The target is a PilZ domain-containing protein from Paenibacillus.

Target sequence: MSVNNKRSFFRVEFQHPLCAELKIIDYEVIDPESKIVKAALVNLSAGGARFYTASPLPEEDHLLVELKFTAMGKEYKPVGTIARSILPEEGHYEYSAQFSLDETDTAALTGMLNQMSVKLRKTPVLTGCSFCTDEDLIGFKPL

Starting nanobody (VHH), numbered sequentially along the chain: QVQLVESGGGLVQPGRSLRLSCAASGYTIKNANVAWYRQAPGKQRELVASIIFRQYTVYADSVKGRFTISRDNGKNTVYLQMNSLKPEDTAVYYCNVGNDKYWGQGTQVTVSS

Backbone model:
Amino acid sequence: MSVNNKRSFFRVEFQHPLCAELKIIDYEVIDPESKIVKAALVNLSAGGARFYTASPLPEEDHLLVELKFTAMGKEYKPVGTIARSILPEEGHYEYSAQFSLDETDTAALTGMLNQMSVKLRKTPVLTGCSFCTDEDLIGFKPL
Amino acid sequence: QVQLVESGGGLVQPGRSLRLSCAASGYTIKNANVAWYRQAPGKQRELVASIIFRQYTVYADSVKGRFTISRDNGKNTVYLQMNSLKPEDTAVYYCNVGNDKYWGQGTQVTVSS
């Protein structure tokens, strides 16, 4: 398990958010579908992500989550902990997750993000990536 | 008490422009989802434009490239710049803040020769 060594990771800021499925791992829930939350990623690195949800996440220290998304034709499922709730308000919950990746997965994700960033200079969305559709974005409504 | 006041509507010839304003009081729009909807007679209300998660804009296909939603957080006001207006744009335009939570009373836009 990688130790945080204060290295800054290459980070991509999305002009159009990347949609992900957030799965709460270490929250004992009998109904597995009730612990899957839609997330709109606004930035991403091998060290973590910043994202929005329409509903609040459980208020637990070190809540363990998996973020599943597709980028450049490949599915990624980094696991991490919720580091902080940033500016929460009704209907607009903002979080950051800090990933715990080994060196192989860190290199793979960083390499993918470098390639992705080059292509994103030409267009805000790419095929083979789970960028939010307009319908996804409109669907980020509170209950 | 929350109030949304739309202004800027009117009668205009096709091809011209209008700018709608929605001034909010009693509610800070800085971090809210904001939107413009419209309703033509006999039709259902439809989304025209929205700003979601502070920065992501969504437009109906019928207005893409012609309309621009924006906001001024210092004035707590949402705008809709409507260029190249067509008769099909004739409707009452409603400001919406907070994901259907607060609505203005509407402003009429009529595009006619």

All structures and binding effects described here are computed, and none has been tested by experiment.

## Round 1: positions 33 and 98

Relative to the starting nanobody, p.Asn33Asp with p.Gly98Arg probably binds better. In CDR1, Asn33 only grazes target His92 and Phe140, whereas Asp33 hydrogen-bonds to His92. In CDR3, Gly98 has no lasting contact, but the long Arg98 lies against target Glu89 and Glu90 and hydrogen-bonds to the Glu89 backbone.

A positive side chain plausibly suits this acidic loop, though either change could account for the gain. Both enter the template, the best design so far, on which each new round builds.

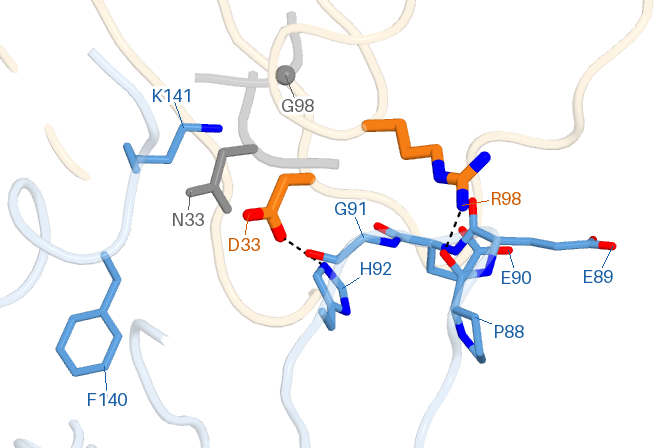
Changes p.Asn33Asp and p.Gly98Arg near target Glu89, Glu90 and His92, with old side chains gray, new ones orange and target residues blue. In every panel, a dashed line is a polar contact in that particular model; the text goes by what most predictions agree on, which may be fewer bonds.

## Round 2: positions 35 and 52

For binding to the target, p.Ala35Tyr with p.Ile52Tyr is predicted to be strongly detrimental. In the template, Ala35 in CDR1 brushes target Lys141, and Ile52 in CDR2 rests against it. With the tyrosines, no reliable bound arrangement emerges. There may be too little room for one or both rings, and neither is kept.

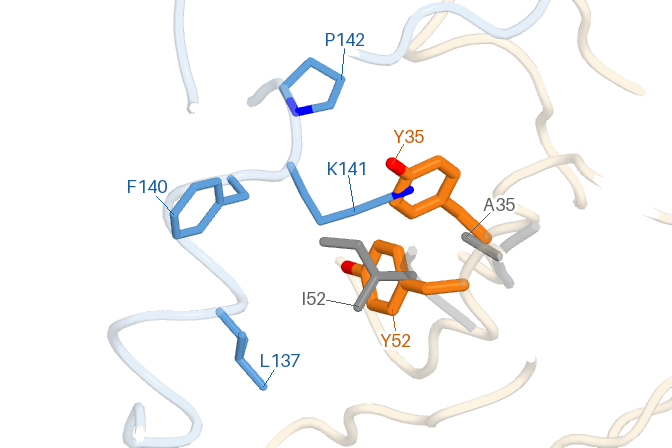
Changes p.Ile52Tyr and p.Ala35Tyr laid onto the template's pose, beside target Leu137, Phe140, Lys141 and Pro142.

## Round 3: position 57

The computed verdict on p.Thr57Pro is improved binding. Neither threonine nor proline keeps contact with the target at this CDR2 position, so direct contacts do not explain the result. Elsewhere, binder Tyr59 gains a backbone hydrogen bond to target Asp134 and binder Lys64 settles against the same aspartate, while binder Tyr56 loses touch with target His16. Proline restricts the backbone and may steady a useful CDR2 shape. Pro57 joins the template.

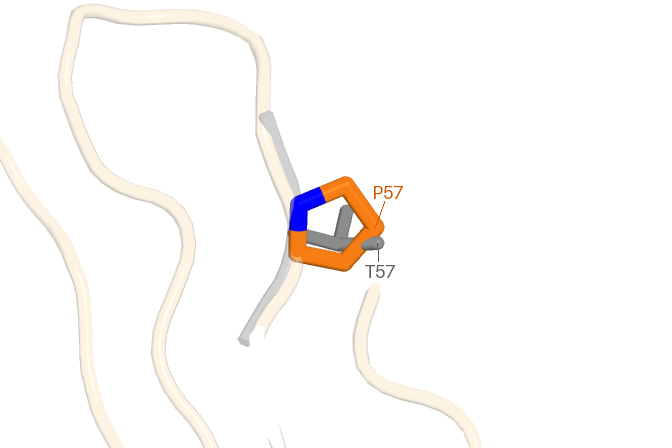
Change p.Thr57Pro, with no target residue near enough to be drawn.

## Round 4: positions 52 and 99

The predicted effect of p.Ile52Trp with p.Asn99Ser is a large decrease in binding. The template's Ile52 now sits against target Leu137, while its Asn99 in CDR3 hydrogen-bonds to target Lys141 and touches Pro142. The variant cannot be placed on the target with confidence. Tryptophan may crowd its site, or serine may fall short of the lysine. The template is unchanged.

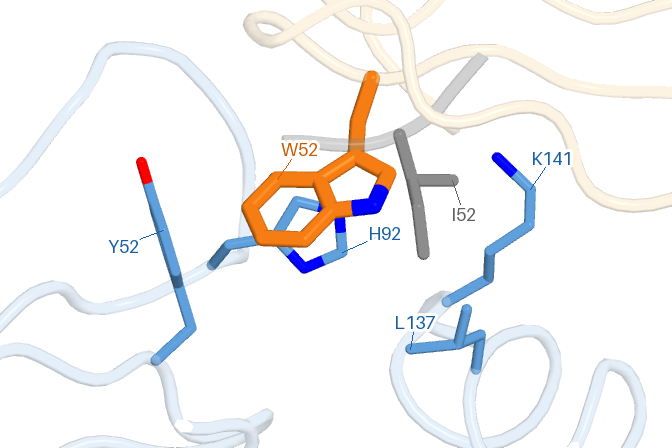
Change p.Ile52Trp laid onto the template's pose, among target Tyr52, His92, Leu137 and Lys141.

## Round 5: position 56

Relative to the template, p.Tyr56Leu probably binds far worse. Tyr56 in CDR2 lies against target Gln15, Pro17 and Val42, and with leucine there is no convincing model of the complex. Because this change comes alone, the loss belongs to position 56. Hydrophobicity seems insufficient here, and a flat ring probably covers this surface better than a branched chain. Tyr56 stays.

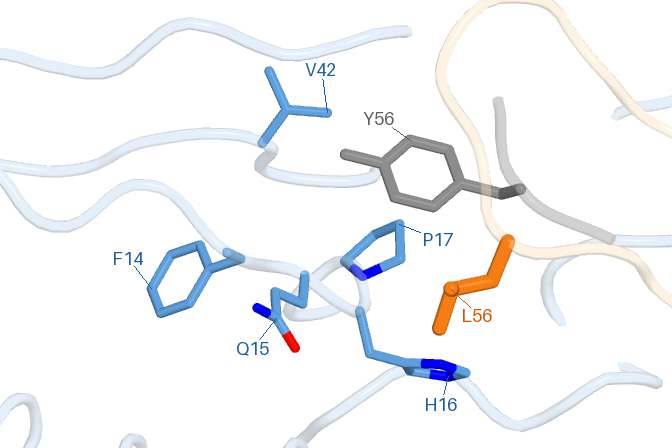
Change p.Tyr56Leu laid onto the template's pose, facing target Gln15, His16, Pro17 and Val42.

## Round 6: positions 56 and 99

For predicted binding, p.Tyr56Phe with p.Asn99Leu is detrimental. Phe56 keeps the tyrosine's contacts and adds target His16. Leu99 touches target Gly91 and Pro142, but its side chain cannot make the asparagine's hydrogen bond to Lys141. Binder Ser50 also loses its bond to that lysine.

These polar losses may outweigh the gains, which include a salt bridge from binder Arg98 to target Glu90, although this round cannot separate the two changes. The pair is set aside.

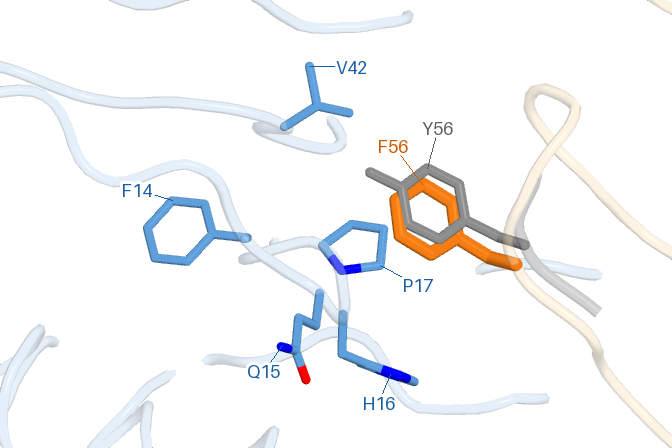
Change p.Tyr56Phe beside target Gln15, His16, Pro17 and Val42.

## Round 7: positions 53 and 56

The modeled verdict on p.Phe53Met with p.Tyr56Ile is reduced binding. Phe53 in CDR2 nestles among target Ala40, Tyr52, His92 and Phe140. Methionine gives up His92 but adds a backbone hydrogen bond to target Tyr52. Ile56 keeps target Pro17 and reaches Leu137, yet loses Gln15 and Val42.

Binder Leu47, Ser50 and Val58 also shed contacts, suggesting a looser fit without the rings. Neither change is carried forward.

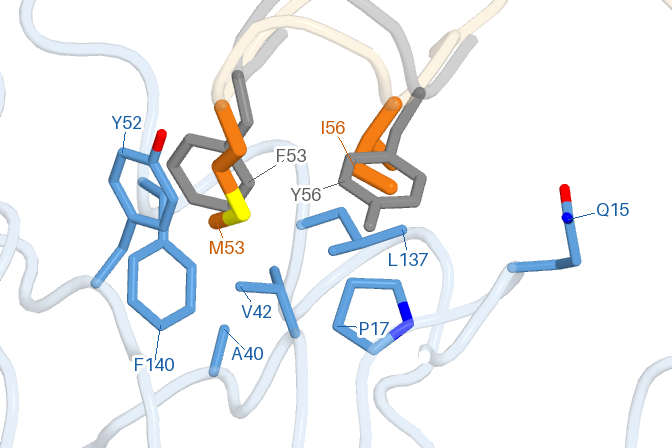
Changes p.Phe53Met and p.Tyr56Ile near target Pro17, Ala40, Val42, Tyr52, Leu137 and Phe140.

## Round 8: positions 32 and 53

With p.Ala32Leu and p.Phe53Ile, predicted binding falls sharply. Ala32 in CDR1 only skims target Glu90, while Phe53 occupies the largely aromatic patch around target Tyr52 and Phe140. The variant has no dependable pose. Isoleucine may fill that patch poorly, or leucine may disturb CDR1, and both are dropped.

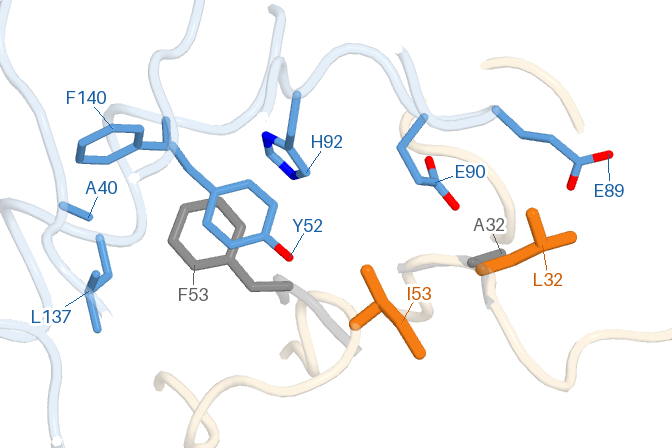
Changes p.Phe53Ile and p.Ala32Leu laid onto the template's pose, near target Ala40, Tyr52, Glu90, His92 and Phe140.

## Round 9: positions 31 and 99

Relative to the template, p.Asn31Lys with p.Asn99Arg probably binds about the same. Asn31 in CDR1 hardly reaches target Glu90, and Lys31 finds no regular partner. Arg99 keeps the contact with target Pro142 and trades the hydrogen bond to Lys141 for bonds to the backbone of Ile138 and Phe140.

It also brings a positive charge close to target Lys141, which loses its bond to binder Ser50. Gains and costs may cancel, and the template stands.

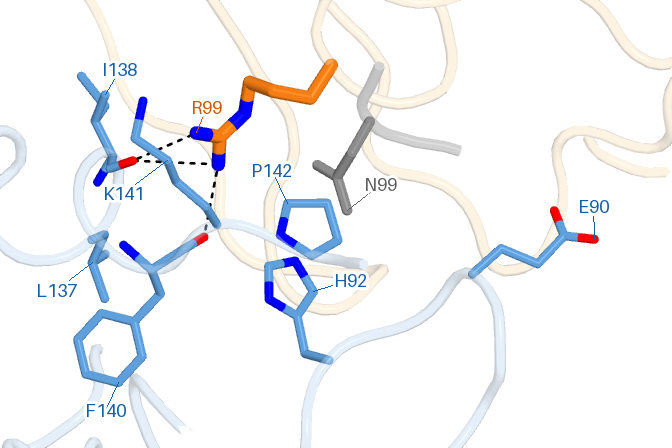
Change p.Asn99Arg beside target Ile138, Phe140, Lys141 and Pro142.

## Round 10: positions 33 and 56

For binding to the target, p.Asp33Glu with p.Tyr56Ser is expected to be highly detrimental. Asp33 hydrogen-bonds to target His92 and, through its backbone, to Glu90, whose negative charge lies close by. Tyr56 covers target Gln15, Pro17 and Val42.

The variant yields no trustworthy complex and is discarded. In light of round 5, losing the ring could be enough, though the longer glutamate might also aggravate the repulsion.

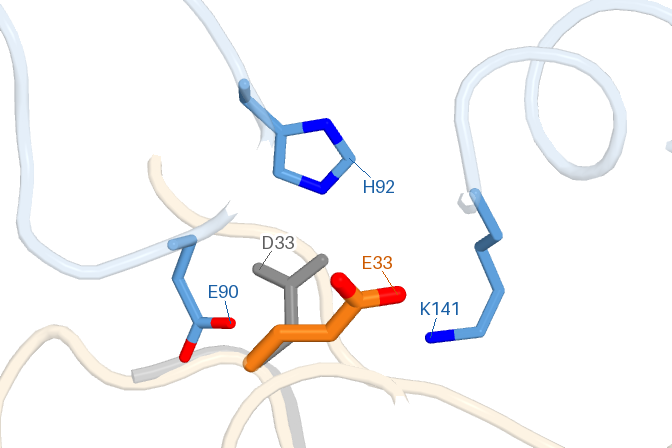
Change p.Asp33Glu laid onto the template's pose, near target Glu90, His92 and Lys141.

## Round 11: positions 52 and 100

The computed verdict on p.Ile52Glu with p.Asp100Phe is greatly reduced binding. Ile52 makes a hydrophobic contact with target Leu137, while Asp100 in CDR3 merely brushes target Leu143. The variant's placement is too uncertain to show new contacts. Pressing a charge against leucine is a plausible cost, but the phenylalanine may contribute too. Neither change is kept.

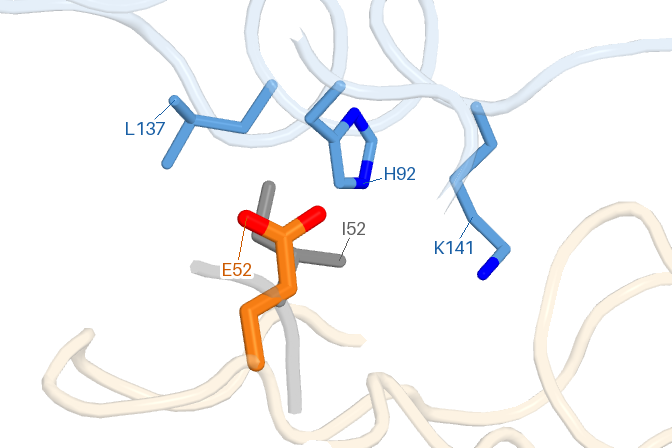
Change p.Ile52Glu laid onto the template's pose, beside target His92, Leu137 and Lys141.

## Round 12: positions 33 and 53

The predicted effect of p.Asp33Leu with p.Phe53Pro is a steep decrease in binding. No credible pose emerges, so the reasons must be inferred from the template. Leucine cannot reproduce the side-chain hydrogen bond from Asp33 to target His92. Proline removes the ring that meets target Ala40, Tyr52, His92 and Phe140, and may distort CDR2. The template keeps Asp33 and Phe53.

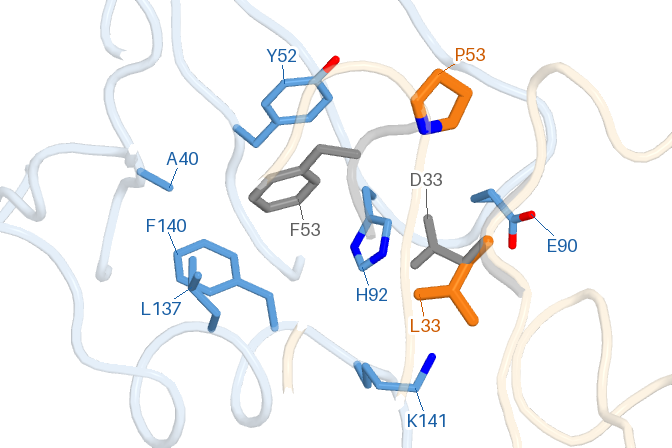
Changes p.Phe53Pro and p.Asp33Leu laid onto the template's pose, near target Ala40, Tyr52, Glu90, His92 and Phe140.

## Round 13: positions 33 and 54

Relative to the template, p.Asp33Asn with p.Arg54Lys probably binds much worse. The first change restores the starting residue where Asp33 bonds to target Glu90 and His92. The second replaces Arg54 in CDR2, which hydrogen-bonds to target Tyr52 and forms a salt bridge with Glu94.

Both look conservative, yet the variant lacks a well-defined binding mode and is dropped. Lysine keeps the charge but may not span both partners as arginine's broad guanidinium group does. The reversion may also matter.

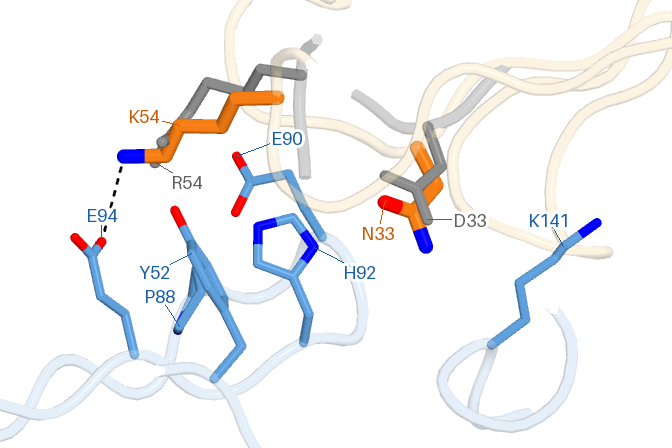
Changes p.Asp33Asn and p.Arg54Lys laid onto the template's pose, near target Tyr52, Glu90, His92 and Glu94.

## Round 14: positions 56 and 100

For predicted binding, p.Tyr56Phe with p.Asp100Asn is beneficial. Phe56 again holds target Gln15, Pro17 and Val42 and adds His16, so the tyrosine hydroxyl appears dispensable. Position 100 stays peripheral: aspartate grazes target Leu143, and asparagine grazes both it and Pro142.

The gain could come from the ring's fit, the removal of a charge, or both. Since Phe56 also appears in round 6, the differing outcomes point to its companion changes. Phe56 and Asn100 enter the template.

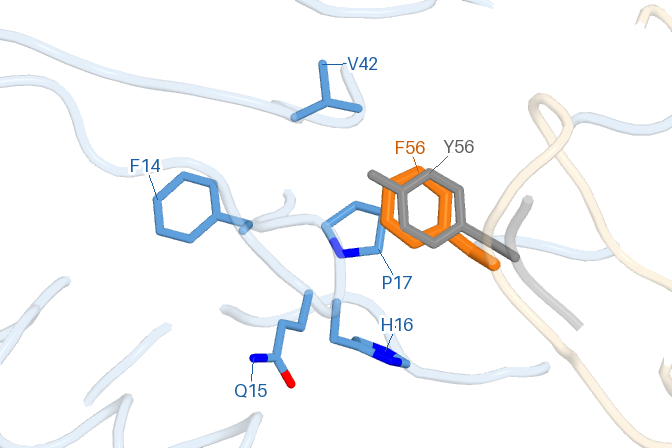
Change p.Tyr56Phe facing target Phe14, Gln15, His16, Pro17 and Val42.

## Round 15: positions 59 and 99

The modeled verdict on p.Tyr59Arg with p.Asn99Arg is severely reduced binding. Tyr59 in CDR2 makes a backbone hydrogen bond to target Asp134, which Arg59 scarcely reaches despite its opposite charge. Asn99 now hydrogen-bonds to target Glu90 and Lys141, whereas Arg99 only leans on Lys141 and Pro142. Binder Asp33 also loses its backbone bond to target Glu90.

Arg99 is part of a neutral pair in round 9, which casts suspicion on Arg59, although the template differs. Neither is adopted.

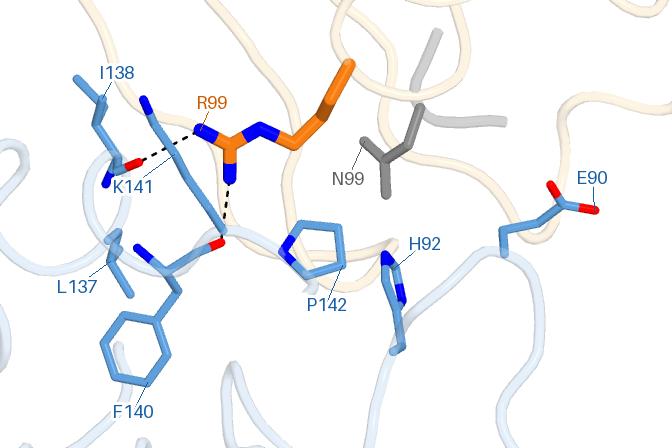
Change p.Asn99Arg near target Glu90, His92, Lys141 and Pro142.

## Round 16: position 98

With p.Arg98Tyr, predicted binding decreases. Like arginine, tyrosine lies against target Glu89 and Glu90, but it exchanges the salt bridge with Glu89 for a hydrogen bond to that residue's backbone. This isolated change suggests that the acidic loop rewards positive charge beyond simple bulk. Arg98 stays.

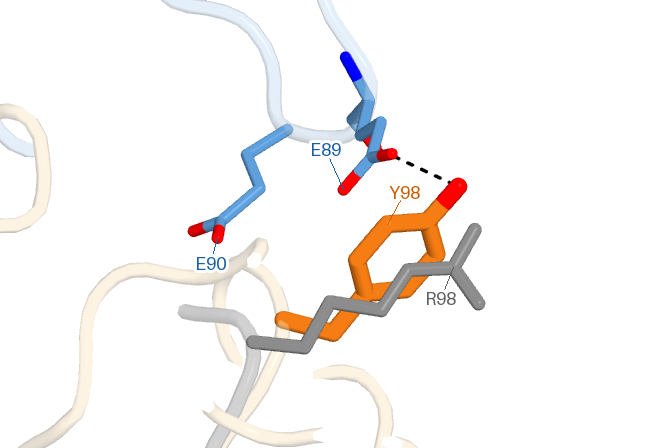
Change p.Arg98Tyr beside target Glu89 and Glu90.

## The resulting design and its lessons

The best design is the template from round 14, which carries p.Asn33Asp, p.Tyr56Phe, p.Thr57Pro, p.Gly98Arg and p.Asp100Asn. It is predicted to bind far better than the starting nanobody, and its interface is modeled with confidence.

Final sequence: QVQLVESGGGLVQPGRSLRLSCAASGYTIKNADVAWYRQAPGKQRELVASIIFRQFPVYADSVKGRFTISRDNGKNTVYLQMNSLKPEDTAVYYCNVRNNKYWGQGTQVTVSS

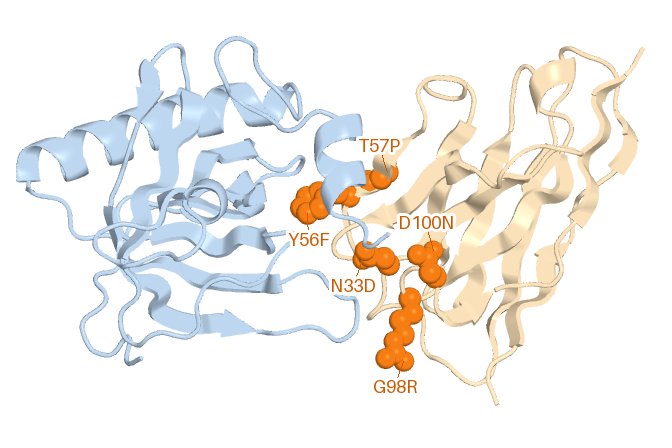
The whole final complex, with the target pale blue, the binder pale orange and side chains that differ from the start as orange spheres.

The predictions favor an interface centered on CDR2. Binder Ile52 supplies a medium-sized hydrophobic group for target Leu137 and Phe140, Phe53 a ring for the patch around target Tyr52, and Phe56 a ring for target Pro17 and its neighbors. Binder Arg54 pairs with target Glu94, and Pro57 appears to help indirectly. Binder Leu47, Val58, Tyr59 and Lys64 hold the target helix bearing Asp134 and Ile138.

Around this core, the models prefer polar partners: a positive Arg98 for target Glu89, Asp33 beside target Glu90, and Asn99 and Ser50 hydrogen-bonding to target Lys141.

The clearest things to avoid, each predicted to weaken binding on its own, are leucine at binder position 56 and tyrosine at 98. With less certainty, because the evidence comes from paired changes, the predictions also disfavor large rings or a negative charge at 52, loss of the ring at 53, and replacement of Asp33, Arg54 or Tyr59.